Nanobody design against a DeoR-type HTH domain protein

The target is an HTH deoR-type domain-containing protein from a Flavobacteriia bacterium.

Target sequence: MYFLDKLNVLTQRLDAKYDVFKSKGRYLNERQKEIKEYLIINQPLKISDIAKRFENININTIKKDLQYMKKEQIIISVGKGKGTIYLIEKEK

Starting nanobody, numbered sequentially along its chain: EVQLVESGGGLVQAGGSLRLSCAASGSIFSVLAVGWYRQAPGKQRVVVASILGTETELYSNSVKGRFTISRDNAKNTVYLQMNSLKPEDTAVYYCWLFDESDKLYWGQGTQVTVSS

Backbone model:
Amino acid sequence: MYFLDKLNVLTQRLDAKYDVFKSKGRYLNERQKEIKEYLIINQPLKISDIAKRFENININTIKKDLQYMKKEQIIISVGKGKGTIYLIEKEK
Amino acid sequence: EVQLVESGGGLVQAGGSLRLSCAASGSIFSVLAVGWYRQAPGKQRVVVASILGTETELYSNSVKGRFTISRDNAKNTVYLQMNSLKPEDTAVYYCWLFDESDKLYWGQGTQVTVSS
Repeated sequence: MYFLDKLNVLTQRLDAKYDVFKSKGRYLNERQKEIKEYLIINQPLKISDIAKRFENININTIKKDLQYMKKEQIIISVGKGKGTIYLIEKEK
Repeated sequence: EVQLVESGGGLVQAGGSLRLSCAASGSIFSVLAVGWYRQAPGKQRVVVASILGTETELYSNSVKGRFTISRDNAKNTVYLQMNSLKPEDTAVYYCWLFDESDKLYWGQGTQVTVSS
């Protein structure tokens, strides 16, 4: 067994760990994890509901968090403007 | 004032089926999204199923393959067909409905009890 084979095994282990980390939502920062947990229990929510829960966070930051979480398919939105509701797309 | 009224709950033996209905009392705009959640005594509420837009159906993993959400847009009514019921499905089931005016409506709940 050559050292190149061991490097390939290590690369595959790192790729697998990365994939598991990614698929379990580990790309979320702590604030985004808190938003996700709040949605799991209280969905459907409007951005104003989320802003009330997270009073210390600038609303533009919350908007960026929601946009990112939507892009990552963690949440989904329905509606337009201020009345848009957000729901969890993946339960876990 | 619009209210959602759930019906169709009751007592059923494990393996049985129930169909829940949720109807709007009053006038609402076209329905954009609907859903069901449930809550057992002393536990957190749990999402069951949702319809988003025209075709997107979302189910929790615990009910996939057993429950089917549907709606009748002409009647502003939402249904939950529950098959192969288990005792862990015992809960109060609540519906919610979101219309094109961005109004969100909540139901009062209907009890489902599944005996072993």

All structures, and all verdicts on whether binding rises, falls or holds, are computed rather than measured.

Trial 1. If W96F were made in the starting design, binding would probably be compromised. The binder's W96, in CDR3, rests against target P44, I85 and L87, whereas the variant cannot be placed reliably on the target. Phenylalanine is also aromatic, but its smaller ring may not span this hydrophobic patch. The start remains the best design so far.

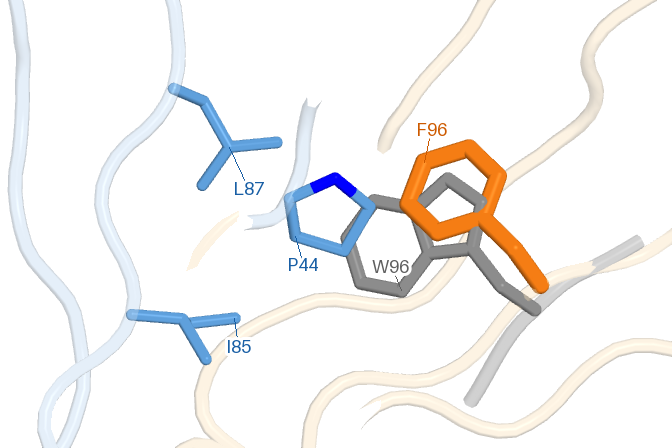
W96F overlaid on the starting pose near P44, I85 and L87, with the old side chain gray, the new one orange and target residues blue. Only one of the repeated predictions is pictured each time, with dashes for its possible hydrogen bonds; a bond that most other predictions lack is treated as absent in the text.

Trial 2. With L52M and W96M, the binder is predicted to grip the target worse. Its L52, in CDR2, originally lies against the target's strand residues I76, V78 and L87; the variant's position is uncertain. Methionine stays hydrophobic but lacks tryptophan's broad, rigid face. That may matter, although the two effects cannot be separated.

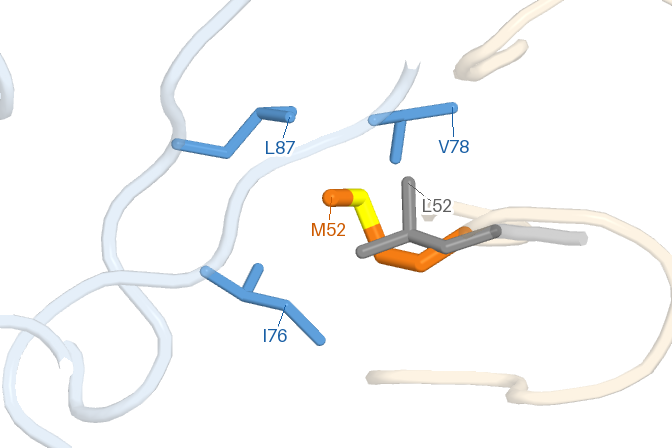
L52M overlaid on the starting pose beside target I76, V78 and L87.

Trial 3. According to the structural model, L104Q decreases binding. The binder's L104, in CDR3, contacts target P44, and with glutamine no dependable complex emerges. A polar amide is plausibly a poorer partner than leucine for the nonpolar proline ring, so L104 stays.

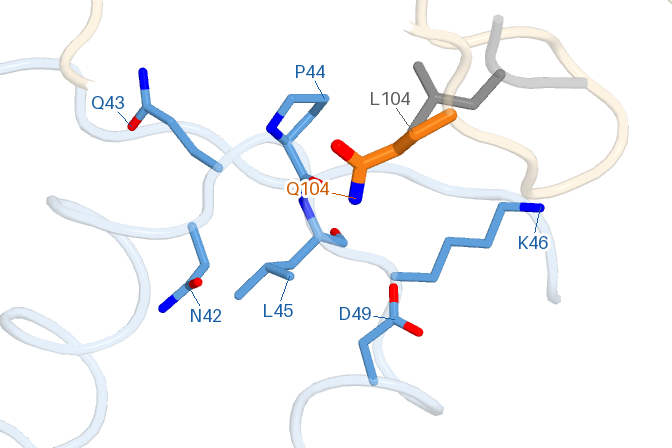
L104Q overlaid on the starting pose near target P44 and its neighbors.

Trial 4. If L52E and F98L were made, binding would probably suffer. The binder's F98, in CDR3, covers target V78, G79, G83 and I85, but the variant's contacts are unresolved. Glycines leave backbone accessible to a flat ring, which leucine lacks, while glutamate at 52 brings charge toward hydrophobic residues. Either could be costly.

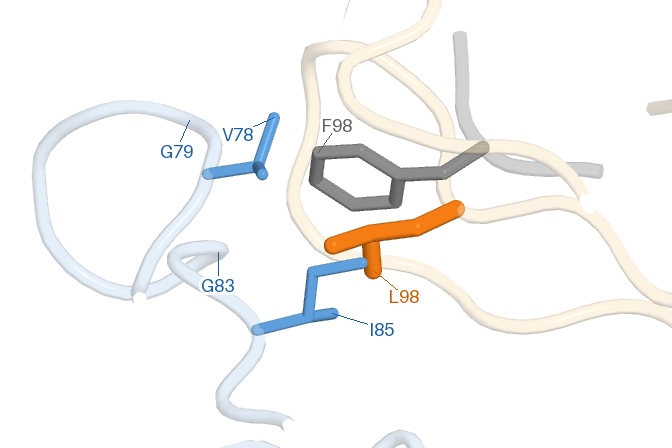
F98L overlaid on the starting pose against target V78, G79, G83 and I85.

Trial 5. With A33V and F98V, the modelled grip is weaker than the start's. The binder's A33, in CDR1, shares target V78 with F98, and the variant has no clear placement. Extra bulk at 33 may crowd V78, or the short valine at 98 may leave the glycines uncovered.

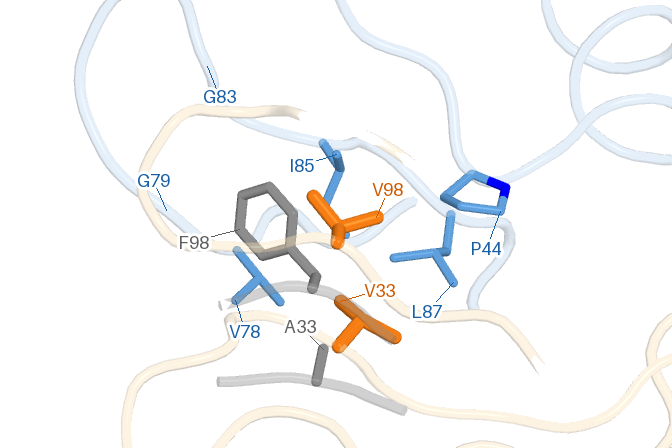
F98V and A33V overlaid on the starting pose near target V78, G79, G83 and I85.

Trial 6. According to the model, L32F with L104E lowers binding. The binder's L32, in CDR1, only grazes target V78 and G79, and the variant cannot be positioned with any certainty. Glutamate beside target P44 is a plausible liability, since glutamine at 104 also fared worse, but the new ring at 32 may contribute.

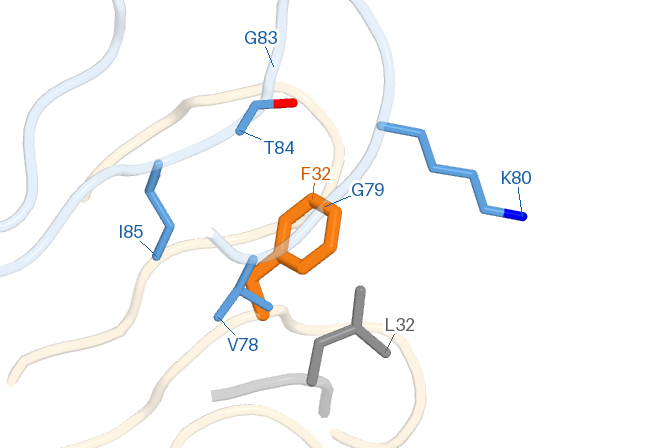
L32F overlaid on the starting pose near target V78, G79 and K80.

Trial 7. If L32A and L52F were made, binding would probably be impaired. Alanine trims a marginal contact, while phenylalanine puts a larger, rigid group beside target I76, V78 and L87. Crowding there is possible, but without a trustworthy structure it remains a guess.

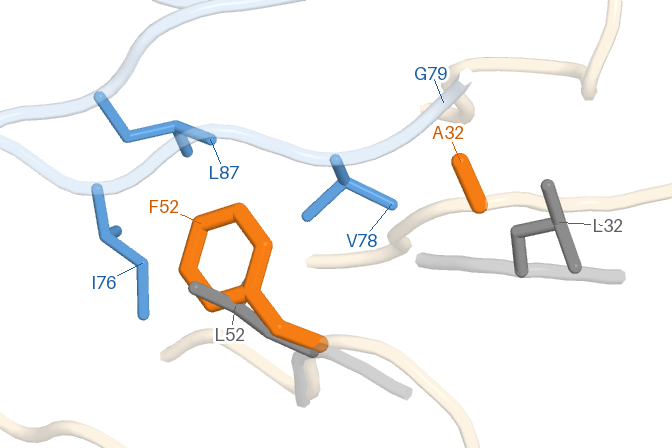
L52F and L32A overlaid on the starting pose near target I76, V78, G79 and L87.

Trial 8. With F98L and D102Q, the binder is expected to hold the target less well. Its D102, in CDR3, touches target G83 and hydrogen-bonds to K46 through its own backbone. The variant's contacts are unknown, but glutamine could in principle keep a backbone bond. Loss of the ring, shared with earlier setbacks, may be the larger problem.

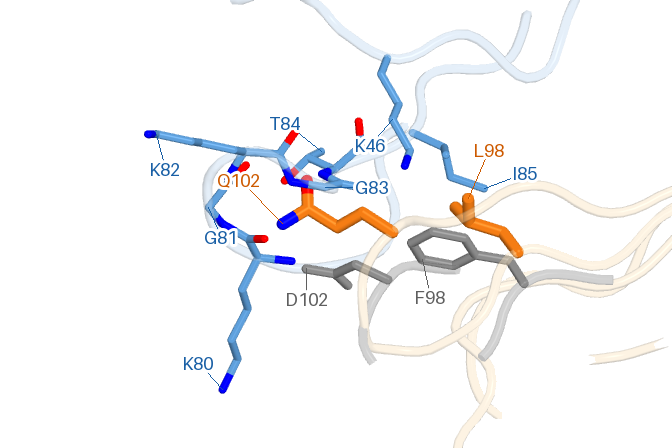
D102Q and F98L overlaid on the starting pose near target K46, K80, G83 and I85.

Trial 9. According to the model, S50I with F98L reduces binding. The binder's S50, in CDR2, just brushes target L87. Isoleucine could offer more hydrophobic contact, but no reliable arrangement is found, and any benefit fails to offset the pair's costs.

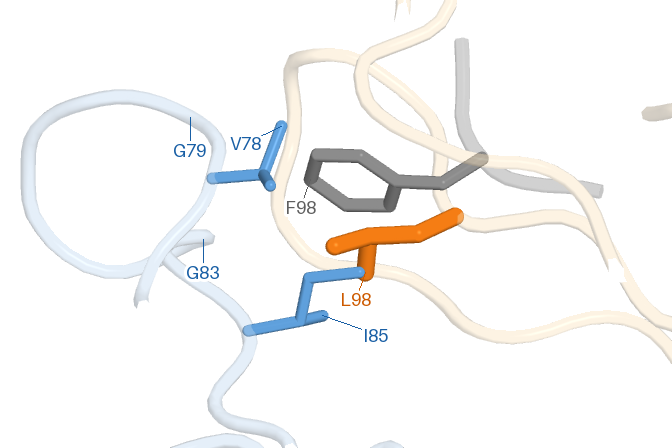
F98L from trial 9 overlaid on the starting pose at target V78, G79, G83 and I85.

Trial 10. If L32N and L58N were made, binding would probably weaken. The binder's L58, in CDR2, skims target I76 and I88, much as L32 skims V78 and G79. Both become polar, and the complex becomes uncertain. Such faint contacts do not readily explain the loss.

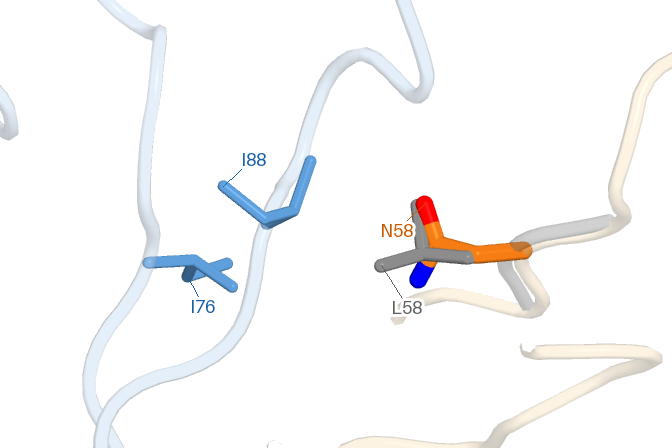
L58N overlaid on the starting pose beside target I76 and I88.

Trial 11. With L52M and F98L, the predicted grip is poorer. Both side chains remain nonpolar, yet the model cannot settle how they meet the surface around target V78. Shape evidently may matter as well as hydrophobicity, although neither replacement is tested alone.

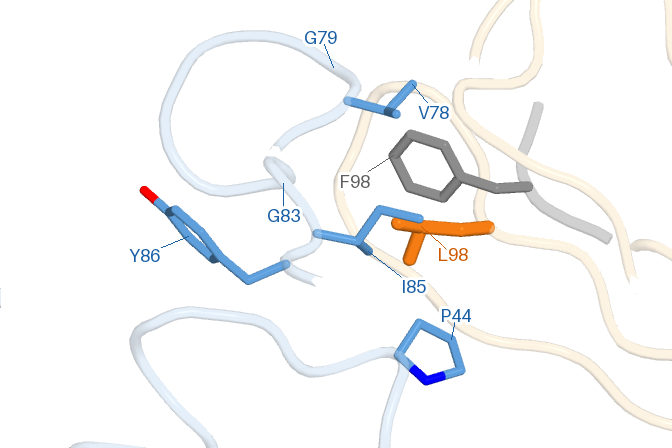
F98L from trial 11 overlaid on the starting pose near target V78, G79, G83 and I85.

Trial 12. According to the model, A33S with L52Q diminishes binding. Both replace nonpolar neighbors of target V78 with polar groups, and the binding mode is left undetermined. Burying those groups without hydrogen-bond partners could be unfavorable. The start is still the best design so far.

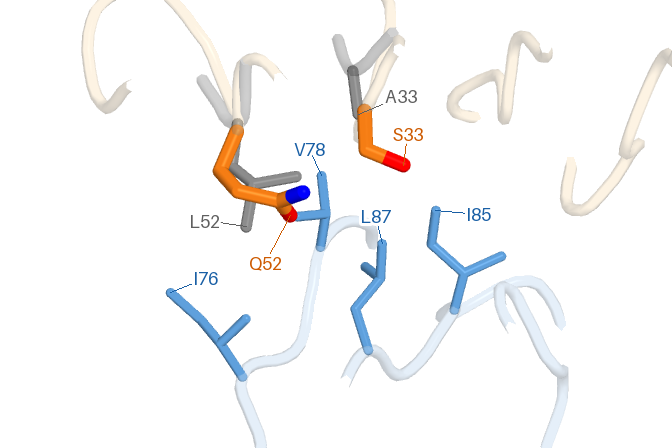
L52Q and A33S overlaid on the starting pose near target I76, V78, I85 and L87.

Trial 13. If L52G were made, binding would probably be improved. Glycine gives up leucine's packing and makes only glancing contact with target I76 and L87, but the binder shifts. Its framework R45 gains a hydrogen bond to the backbone of target N42, its S50 bonds to target Q43, and its L58 settles against target I88. The benefit seems to come from this repositioning. This variant becomes the best design so far.

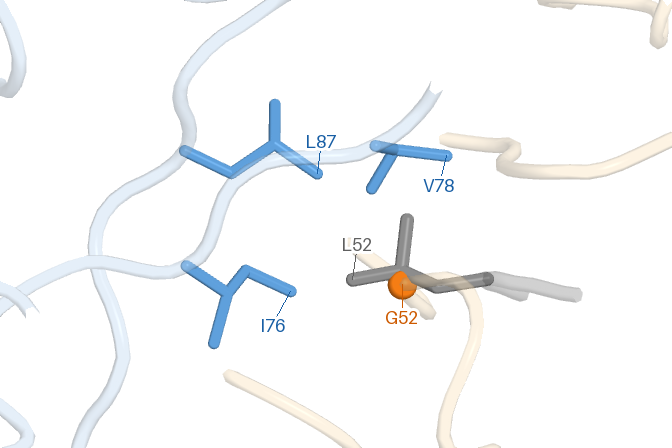
L52G beside target I76, V78 and L87.

Trial 14. With F98Y and D102Q added, the binder is predicted to grip better than with L52G alone. Y98 keeps phenylalanine's packing on target V78, G79 and I85 and adds hydrogen bonds to the backbone of V78 and G83. In the shifted pose, D102 already bonds to the backbone of target K80; Q102 preserves that bond and the G83 contact, and leans on K80 instead of G79. A ring bearing a hydroxyl seems well suited to exposed backbone, though the credit belongs to the pair. Both are carried forward.

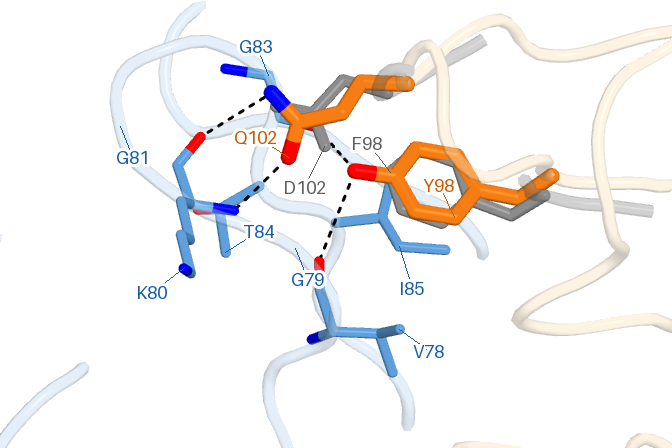
D102Q and F98Y near target V78, G79, K80, G83 and I85.

Trial 15. According to the model, G52L with T56Y increases binding over the best design so far. Leucine restores full packing against target I76, V78 and L87. In CDR2, the binder's T56 hardly reaches target E89, whereas Y56 hydrogen-bonds to it and lays its ring on I76. Both are kept. The preference at 52 may depend on its surroundings, or tyrosine may supply the gain.

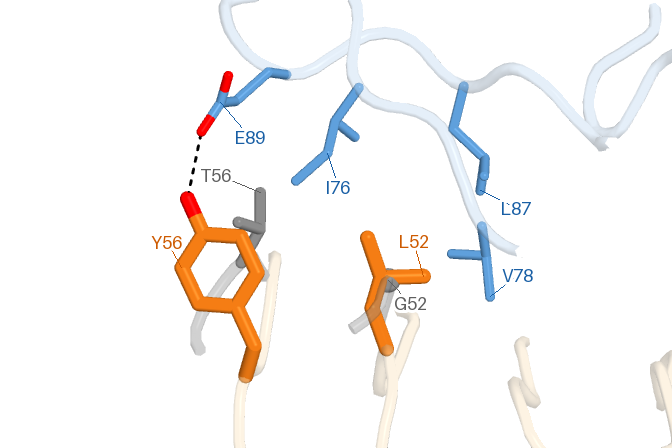
G52L and T56Y near target I76, V78, L87 and E89.

Trial 16. If L52F and Y98A were made in that design, binding would probably be severely compromised. Alanine removes the ring and hydroxyl facing target V78 and G83, while phenylalanine may crowd I76, V78 and L87. No credible complex remains. Two neighboring contacts change together, so the blame cannot be divided, and neither replacement is kept.

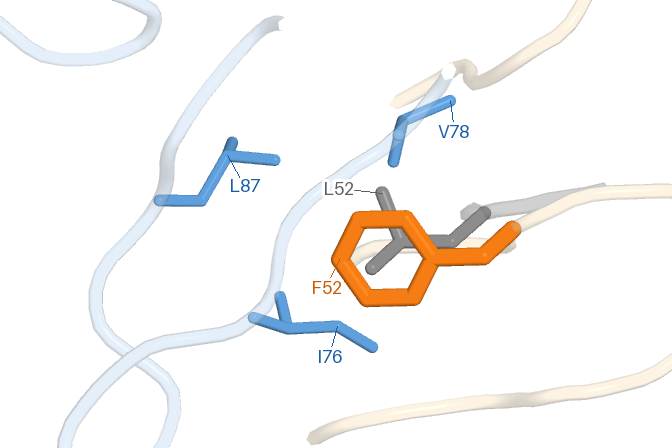
L52F overlaid on the preceding design's pose beside target I76, V78 and L87.

The best design overall comes from trial 15. It differs from the start by T56Y, F98Y and D102Q, has a confidently modelled interface, and is predicted to bind far better.

Final sequence: EVQLVESGGGLVQAGGSLRLSCAASGSIFSVLAVGWYRQAPGKQRVVVASILGTEYELYSNSVKGRFTISRDNAKNTVYLQMNSLKPEDTAVYYCWLYDESQKLYWGQGTQVTVSS

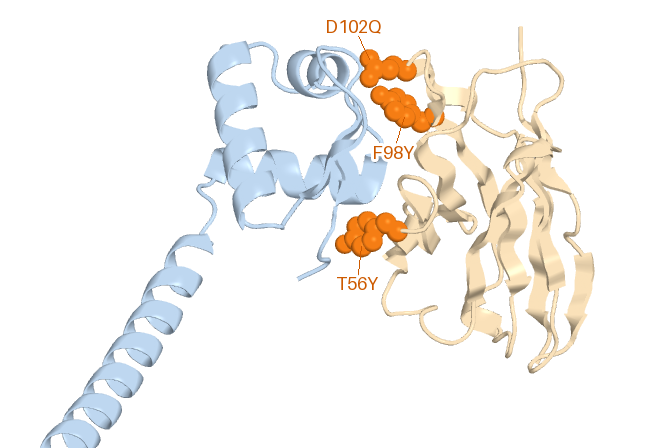
The final complex, with the target pale blue, the binder pale orange and the changed side chains as orange spheres.

The predictions favor a binder that covers the target's hydrophobic strands and hydrogen-bonds around their edges. Binder W96 supplies a large aromatic face for target P44, I85 and L87, and L104 adds nonpolar contact with P44 and I85. Leucine at 52 fits target I76, V78 and L87, although glycine is favored in the starting background. Tyrosines at 56 and 98 combine packing with hydrogen bonds, to target E89 and to the V78 and G83 backbone respectively. Polar Q102 engages target K46 and the K80 backbone. The binder's framework also contributes, untested by replacement: Q44, R45 and V47 meet target I41 to Q43, W106 touches P44, and N61 bonds to E91.

The clearest things to avoid are phenylalanine at binder position 96 and glutamine at 104, each unfavorable alone. On the weaker evidence of paired replacements, the predictions also discourage losing the ring at 98, charge at 104, long, polar or aromatic substitutes at 52, and enlarging A33.